# Designing an antibody Fv against CymR

The target is CymR, a bacterial helix-turn-helix transcriptional regulator: MKLTLRGYYAILALTTLARNLGQENQTRLEEIAEQHPIPETFLLQIFQTLKRSGLIQSKRGAHGGFQLARSPESIRLSEIIESVEGEILPSPMNERGEGAGLNDTCSALDSFWKELRDRVKEVFDSYSLADVTERVHNRKEPMYYI

The starting antibody Fv: VH: EVQLQESGPSLVKPSQTLSLTCSVTGDIIGYAGWSWIRKFPGNKLEYMGYIIFGGETLYHPSLKSRISITRDTSKNQYYLQLNSVTTEDTATYYCARDPGKYWGQGTSVTVSS VL: DIVLTQSPATLSVTPGDSVSLSCRASQSDDAVIHWYQQKSHESPRLLIKYDDERVSGIPSRFSGSGSGTDFTLSINSVETEDFGMYFCQQLGEDQITFGGGTKLEIK

In silico complex, binder last:
Amino acid sequence: MKLTLRGYYAILALTTLARNLGQENQTRLEEIAEQHPIPETFLLQIFQTLKRSGLIQSKRGAHGGFQLARSPESIRLSEIIESVEGEILPSPMNERGEGAGLNDTCSALDSFWKELRDRVKEVFDSYSLADVTERVHNRKEPMYYI
Amino acid sequence: EVQLQESGPSLVKPSQTLSLTCSVTGDIIGYAGWSWIRKFPGNKLEYMGYIIFGGETLYHPSLKSRISITRDTSKNQYYLQLNSVTTEDTATYYCARDPGKYWGQGTSVTVSS
Amino acid sequence: DIVLTQSPATLSVTPGDSVSLSCRASQSDDAVIHWYQQKSHESPRLLIKYDDERVSGIPSRFSGSGSGTDFTLSINSVETEDFGMYFCQQLGEDQITFGGGTKLEIK
Repeated sequence: MKLTLRGYYAILALTTLARNLGQENQTRLEEIAEQHPIPETFLLQIFQTLKRSGLIQSKRGAHGGFQLARSPESIRLSEIIESVEGEILPSPMNERGEGAGLNDTCSALDSFWKELRDRVKEVFDSYSLADVTERVHNRKEPMYYI
Repeated sequence: EVQLQESGPSLVKPSQTLSLTCSVTGDIIGYAGWSWIRKFPGNKLEYMGYIIFGGETLYHPSLKSRISITRDTSKNQYYLQLNSVTTEDTATYYCARDPGKYWGQGTSVTVSS
Repeated sequence: DIVLTQSPATLSVTPGDSVSLSCRASQSDDAVIHWYQQKSHESPRLLIKYDDERVSGIPSRFSGSGSGTDFTLSINSVETEDFGMYFCQQLGEDQITFGGGTKLEIK
């Protein structure tokens, strides 16, 4: 599992959309990029991924804005991470494509790895976008990042 | 007033590595995407790729096996390396800040024996 | 892979004419189009971003439009400084590509 700037900015942008949910104005991509300074082209590509994954929707023309496709309470943190970063802790053996011919020790290790991965996924599943948004909104941060 | 300036060799032999530098003034590498674009003879443009301050990159699919874009934030520079060049890599190379409002003047590179 | 087809390849006009330059994407309803101008011996210049947003400092005779896979750059009353190459650029999920360009030249 690797959280990159793609994952970080995806979460940041989604919490911004969640905070704006009660406002009837659409949130423009350029506004998000300026508020959180995010490279504009990078954010656009993240949003295309999030739209393909069904987490956001847009009106045509990019100026129409973006909004969440589902309620923040229904969007799990694991969904967000896996949509932009890929599977959390994928098995190394899946990348080889080799299932047949494994000895009992290899099979046991793969089963243990899957068990460990499932526990890590449970941690991410325990938070919704609503939970993350509340934590980000209510937190006071030091003013040293600017 | 962001300014970008390409520098590097104008002639490279086939099979060698092309190395170019983009020097940036008037902005800090880390608040935008920083790209390399090239223009072939015949007026065709190719978006080669970008880097952002965290080191994430995007590369043109046809170049992925031989391109590297890196940066040095202490020098406010970013770099292009293109391995195993052929005569088809002869082009004018530009660095630019995305979205592409700010461009360098371009540097002509010829790949020839 | 994303392919952008620009037409016509060359467009010959007299100053004062109004023109439309076409850009057609092979696929994708999620990408956005930027439009660039490049004059001889100059770097490219961004004219339109996000399909239809004119960049600050670009004359109002330039406009962008389109949706789906078909996009257009329009130039109302071409001026002598407008001759040169015009490129569309598509920003996709994991690719950024240029079209082949349209040369706008004096008749």

The site centers on a helical stretch of the target, from E40 to R52. Target F42 and L44 offer nonpolar surface, E30 and E40 negative charge, and K51 and R52 positive charge, with L5, R6 and P39 bordering F42. Numbering runs sequentially along each chain rather than following an antibody scheme.

All structures and binding outcomes here come from computation, not from experiment. Each variant is built on and compared with the working design, the best one so far.

## The light-chain loops

What does light-chain E53H do in CDR-L2?

Result: The calculation favors it, and it becomes the working design. The glutamate formed a salt bridge with target R28 but sat close to target E30. Histidine hydrogen-bonds to E30 and rests against target H63. Replacing a repulsion with a hydrogen bond seems to outweigh the lost salt bridge.

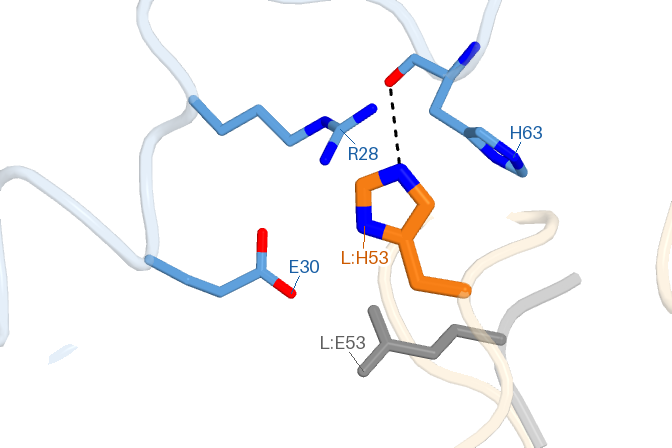
Light-chain E53H with target R28, E30 and H63, showing the old side chain in gray, the new in orange and target residues in blue. Each close-up shows one of several predicted models, with close polar atoms joined by dashes; the text counts only contacts that most of the models share.

How does light-chain D94V fare in CDR-L3?

Result: The calculation is essentially indifferent, and the aspartate stays. It only grazed target Q45, and valine makes no lasting contact, so this position probably contributes little. Elsewhere, heavy-chain D98 gains a hydrogen bond to the target T41 backbone.

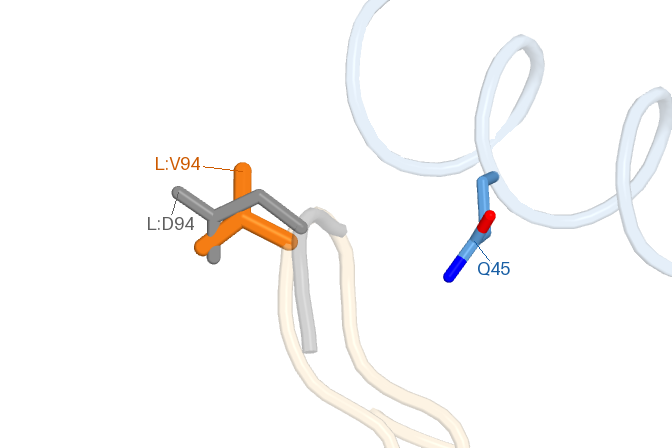
Light-chain D94V with target Q45.

## CDR-H2 and its partner loops

What happens with heavy-chain E56R and light-chain H53Y/G92S?

Result: The variant is disfavored by the calculation. Heavy-chain E56 hydrogen-bonded to the target L5 backbone, whereas arginine loses that bond and puts positive charge beside target R6. Light-chain Y53 keeps the contact with target H63 but not the bond to E30, while S92 preserves a backbone bond to target Q45. Repulsion and lost bonds are plausible causes, though their shares are unknown.

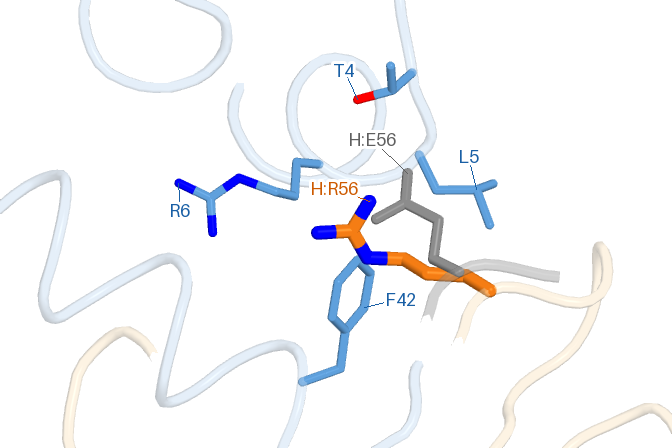
Heavy-chain E56R with target T4, L5, R6 and F42.

What about heavy-chain I52T/P99G with light-chain V32I?

Result: The calculation strongly disfavors them, and finds no reliable bound arrangement. Heavy-chain I52 lay against target P39 and F42, heavy-chain P99 against target E40, and light-chain V32 against target L44. Threonine offers less nonpolar surface and glycine may loosen CDR-H3, but no single mutation can be blamed.

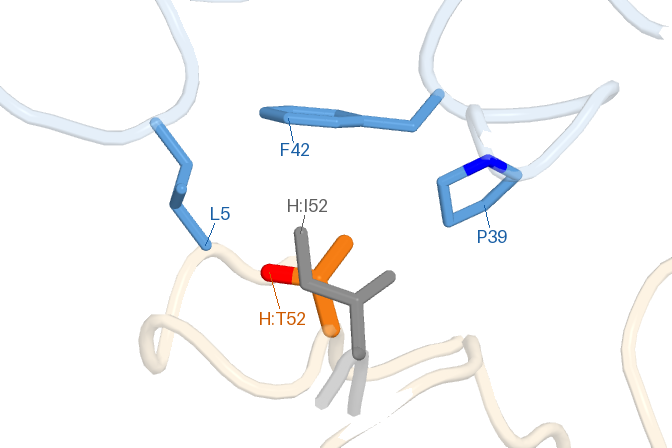
Heavy-chain I52T with target L5, P39 and F42.

How does heavy-chain Y50V/F53L/D98L compare?

Result: It is heavily disfavored by the calculation, with no dependable placement on the target. Heavy-chain Y50 touched target T41 and F42 and hydrogen-bonded to Q45, a reach that valine lacks. Heavy-chain D98 also met target T41, while F53 had no stable contact. Losing polar groups at positions 50 and 98 may be the cost.

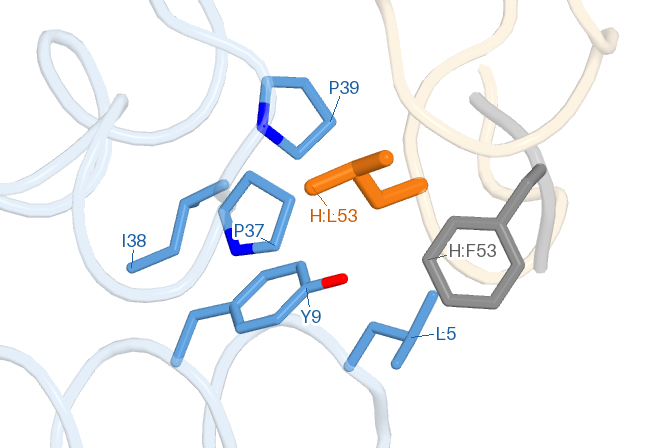
Heavy-chain F53L laid onto the earlier design's pose, with target L5, Y9, P37, I38 and P39.

What comes of light-chain D51A/H53K/G92Y?

Result: The calculation disfavors this combination. Light-chain K53 touches target E30 without histidine's hydrogen bond, and light-chain K49 loses its salt bridge to E30. Light-chain Y92 gives up the backbone bond to target Q45 and merely brushes Q48, while position 51 stays out of contact. Adding a complementary charge evidently does not guarantee a salt bridge.

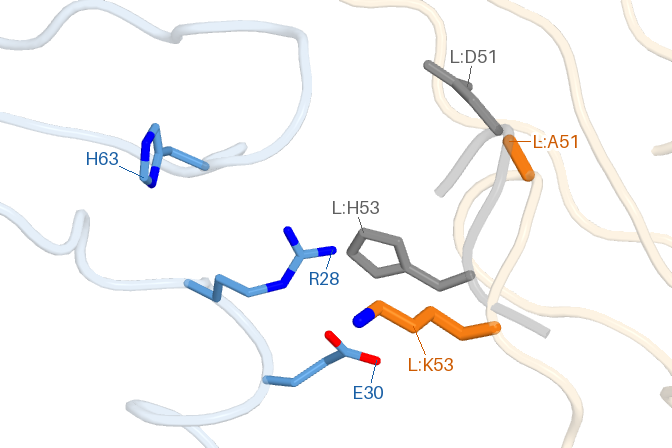
Light-chain H53K and D51A with target R28, E30 and H63.

What does heavy-chain E56Y do?

Result: It is favored by the calculation and carried forward. Tyrosine gives up the bond to the target L5 backbone and lies against target R6 and F42. Heavy-chain F53 now reaches target P39 and heavy-chain D98 bonds to the T41 backbone, although heavy-chain Y50 loses its F42 contact. Arginine met the same two target residues, so a neutral aromatic ring may suit this spot by covering them without repelling R6.

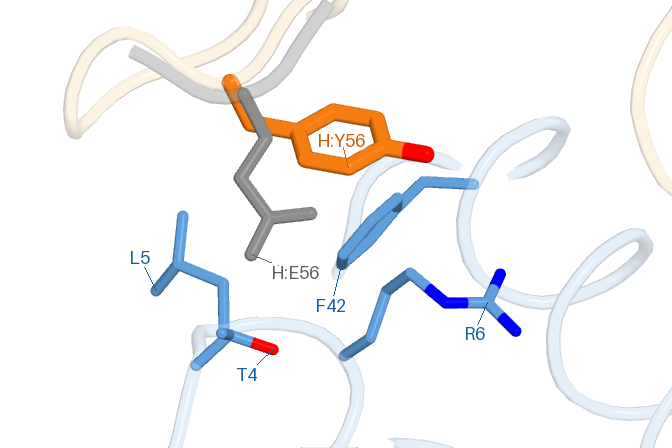
Heavy-chain E56Y with target T4, L5, R6 and F42.

## Around target T41, L44 and L5

What is the effect of heavy-chain Y31N/L58F with light-chain L91I?

Result: The calculation favors the set, and all three join the working design. Heavy-chain F58 settles against target Q45, which leucine hardly reached, and N31 keeps the contact with target P37. Light-chain I91 holds target L44 but drops leucine's T41 contact and backbone bond to Q48. Heavy-chain Y50 regains target F42. Closer packing around Q45 and F42 may help, but the mutations were not tested separately.

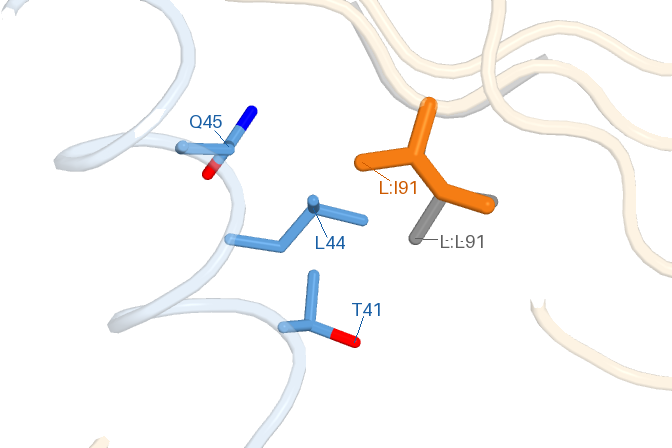
Light-chain L91I with target T41, L44 and Q45.

How do heavy-chain G54I and light-chain V32Q/D51R fare?

Result: Together they are disfavored by the calculation. Heavy-chain I54 meets target L5, while the neighboring F53 loses the contacts it has by now made with target L5 and Y9. Light-chain Q32 sets a polar side chain against nonpolar target L44, and R51 only skims target H63. Either the displaced ring or the polarity mismatch could be responsible.

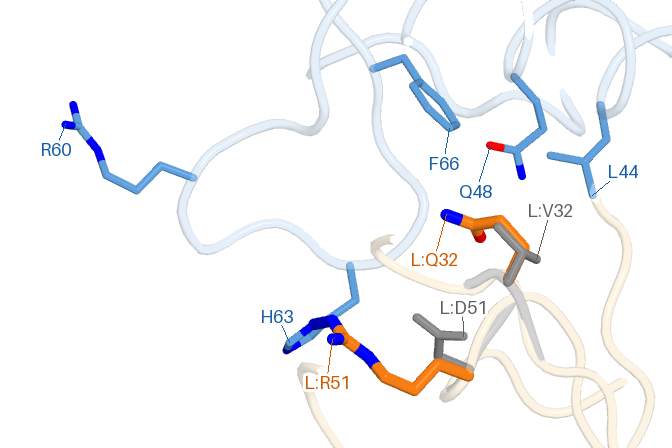
Light-chain V32Q and D51R with target L44, Q48, R60, H63 and F66.

What happens with heavy-chain D98W in CDR-H3?

Result: The calculation disfavors it sharply and yields no trustworthy complex. In the working design, the aspartate hydrogen-bonds to the backbones of target E40 and T41 and to the T41 side chain. A small carboxylate suits the exposed backbone NH groups typical of a helix's start. Tryptophan cannot accept those bonds and is probably too bulky.

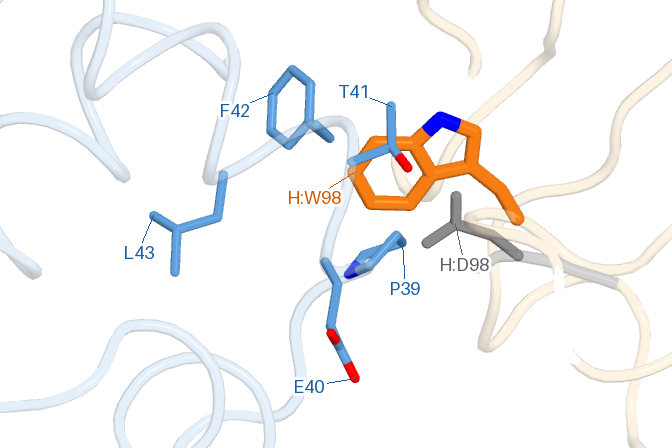
Heavy-chain D98W laid onto the earlier design's pose, with target P39, E40, T41, F42 and L43.

And heavy-chain G54T?

Result: It is disfavored by the calculation. Like isoleucine, threonine contacts target L5 while heavy-chain F53 loses it. Glycine may leave room for that ring, or allow a loop shape that branched residues resist.

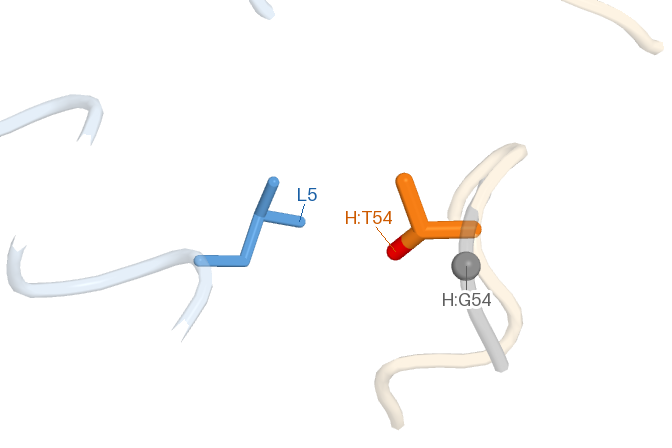
Heavy-chain G54T with target L5.

What does light-chain I91Y do?

Result: The calculation disfavors the tyrosine. It keeps target L44 and adds T41, and light-chain Y50 gains target L44 and G64. However, light-chain D30 trades its salt bridge with target K51 for a backbone hydrogen bond. The larger ring may shift the light chain, though the contacts alone do not settle the cause.

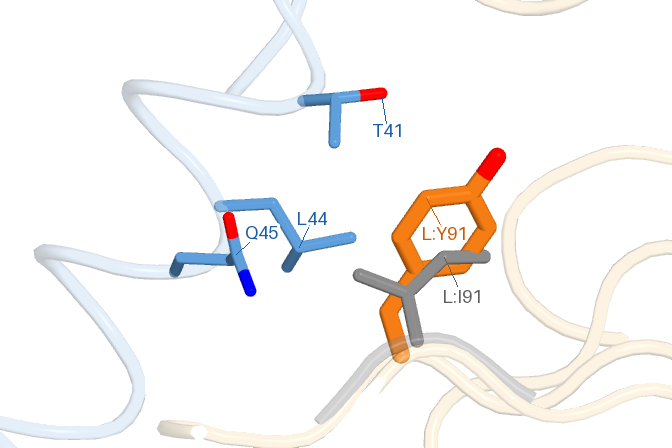
Light-chain I91Y with target T41, L44 and Q45.

## The heavy-chain face from target P39 to Q45

How does heavy-chain I52L compare?

Result: Leucine is disfavored by the calculation. It touches target P39 and F42 just as isoleucine does, and heavy-chain Y56 gains target L5. These contacts do not explain the decline, though side-chain shape may matter.

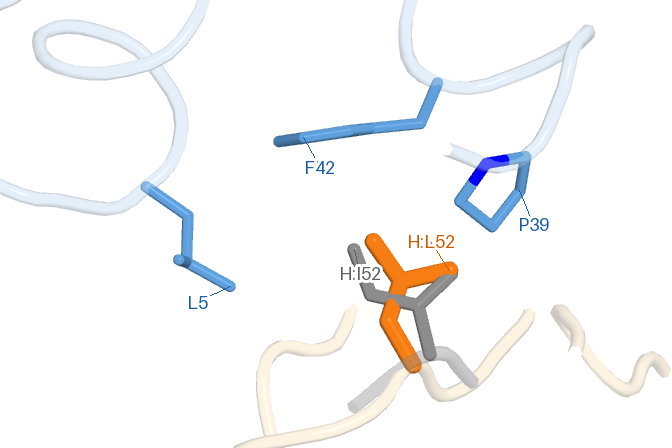
Heavy-chain I52L with target L5, P39 and F42.

What about heavy-chain I52K/Y56I with light-chain D30N?

Result: This variant is strongly disfavored by the calculation, and its position on the target is uncertain. Lysine brings charge to the spot facing nonpolar target P39 and F42, isoleucine removes the ring beside target R6, and asparagine cannot form a salt bridge with target K51. Any of these could contribute.

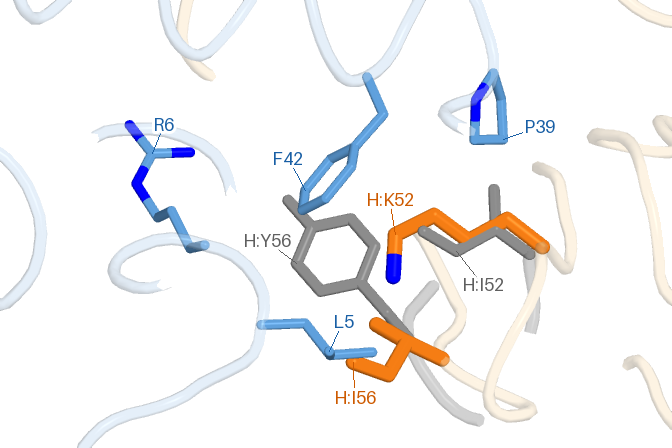
Heavy-chain I52K and Y56I with target L5, R6, P39 and F42.

What comes of heavy-chain D98H?

Result: The calculation disfavors it by a wide margin. Histidine still touches target T41 but makes none of aspartate's hydrogen bonds, and heavy-chain Y50 loses T41. Alongside the tryptophan outcome, this suggests that the position needs a compact hydrogen-bond acceptor.

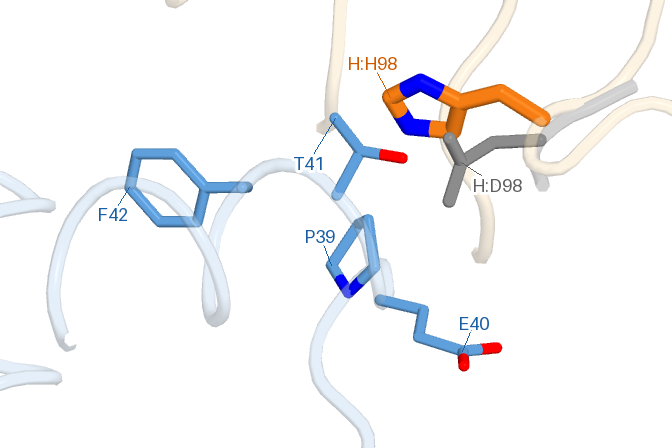
Heavy-chain D98H with target P39, E40, T41 and F42.

What does heavy-chain F58Y do?

Result: The calculation rates it about level, so phenylalanine stays. Tyrosine has only a glancing contact with target Q45, which light-chain I96 now reaches. Light-chain D30 again swaps its K51 salt bridge for a backbone bond, so that swap alone probably does not explain the I91Y outcome.

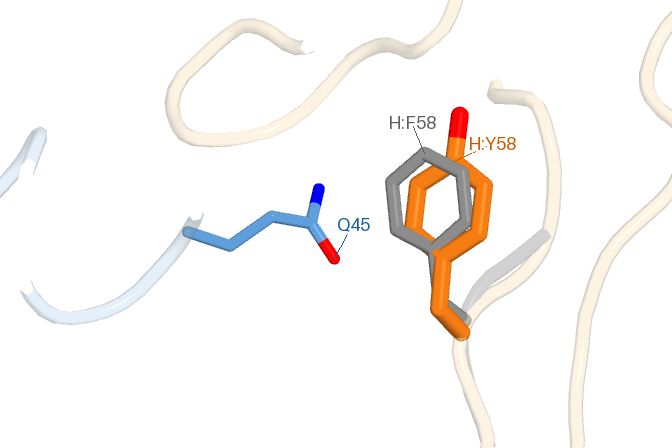
Heavy-chain F58Y with target Q45.

## What the target wants

The best design carries heavy-chain Y31N/E56Y/L58F and light-chain E53H/L91I. The calculation favors it greatly over the start and models its interface with confidence.

Its sequence: VH: EVQLQESGPSLVKPSQTLSLTCSVTGDIIGNAGWSWIRKFPGNKLEYMGYIIFGGYTFYHPSLKSRISITRDTSKNQYYLQLNSVTTEDTATYYCARDPGKYWGQGTSVTVSS VL: DIVLTQSPATLSVTPGDSVSLSCRASQSDDAVIHWYQQKSHESPRLLIKYDDHRVSGIPSRFSGSGSGTDFTLSINSVETEDFGMYFCQQIGEDQITFGGGTKLEIK

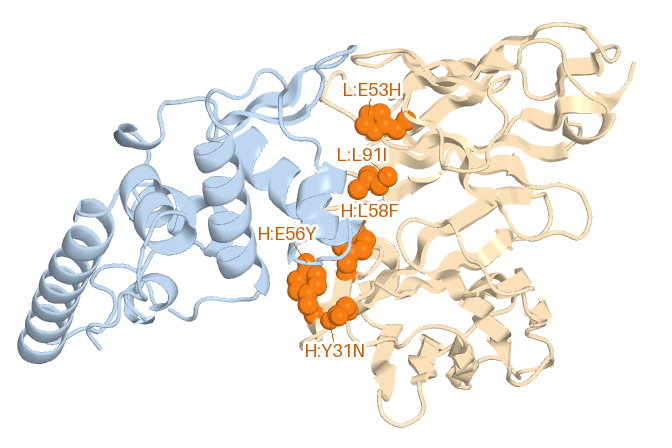
The final complex, with the target in pale blue, the binder in pale orange and side chains that differ from the start as orange spheres.

On the heavy chain, the predictions most clearly favor aspartate at 98, hydrogen-bonded to target E40 and T41. They favor isoleucine at 52 against target P39 and F42, tyrosine at 56 beside target R6, and glycine at 54 next to F53. Heavy-chain Y50 bonds to target Q45, and position 58 accepts phenylalanine or tyrosine about equally.

On the light chain, they favor histidine at 53 facing target E30, and isoleucine over tyrosine at 91 against target L44, which V32 also covers. Light-chain D30, K49 and E93 supply modelled salt bridges to target K51, E30/E40 and R52 respectively, though none was mutated alone.

The predictions argue against bulky rings at heavy-chain 98, branched residues at heavy-chain 54, and like charges beside target E30 or, less certainly, R6. Even a conservative swap at heavy-chain 52 is disfavored, and an added contact is no assurance of better predicted binding.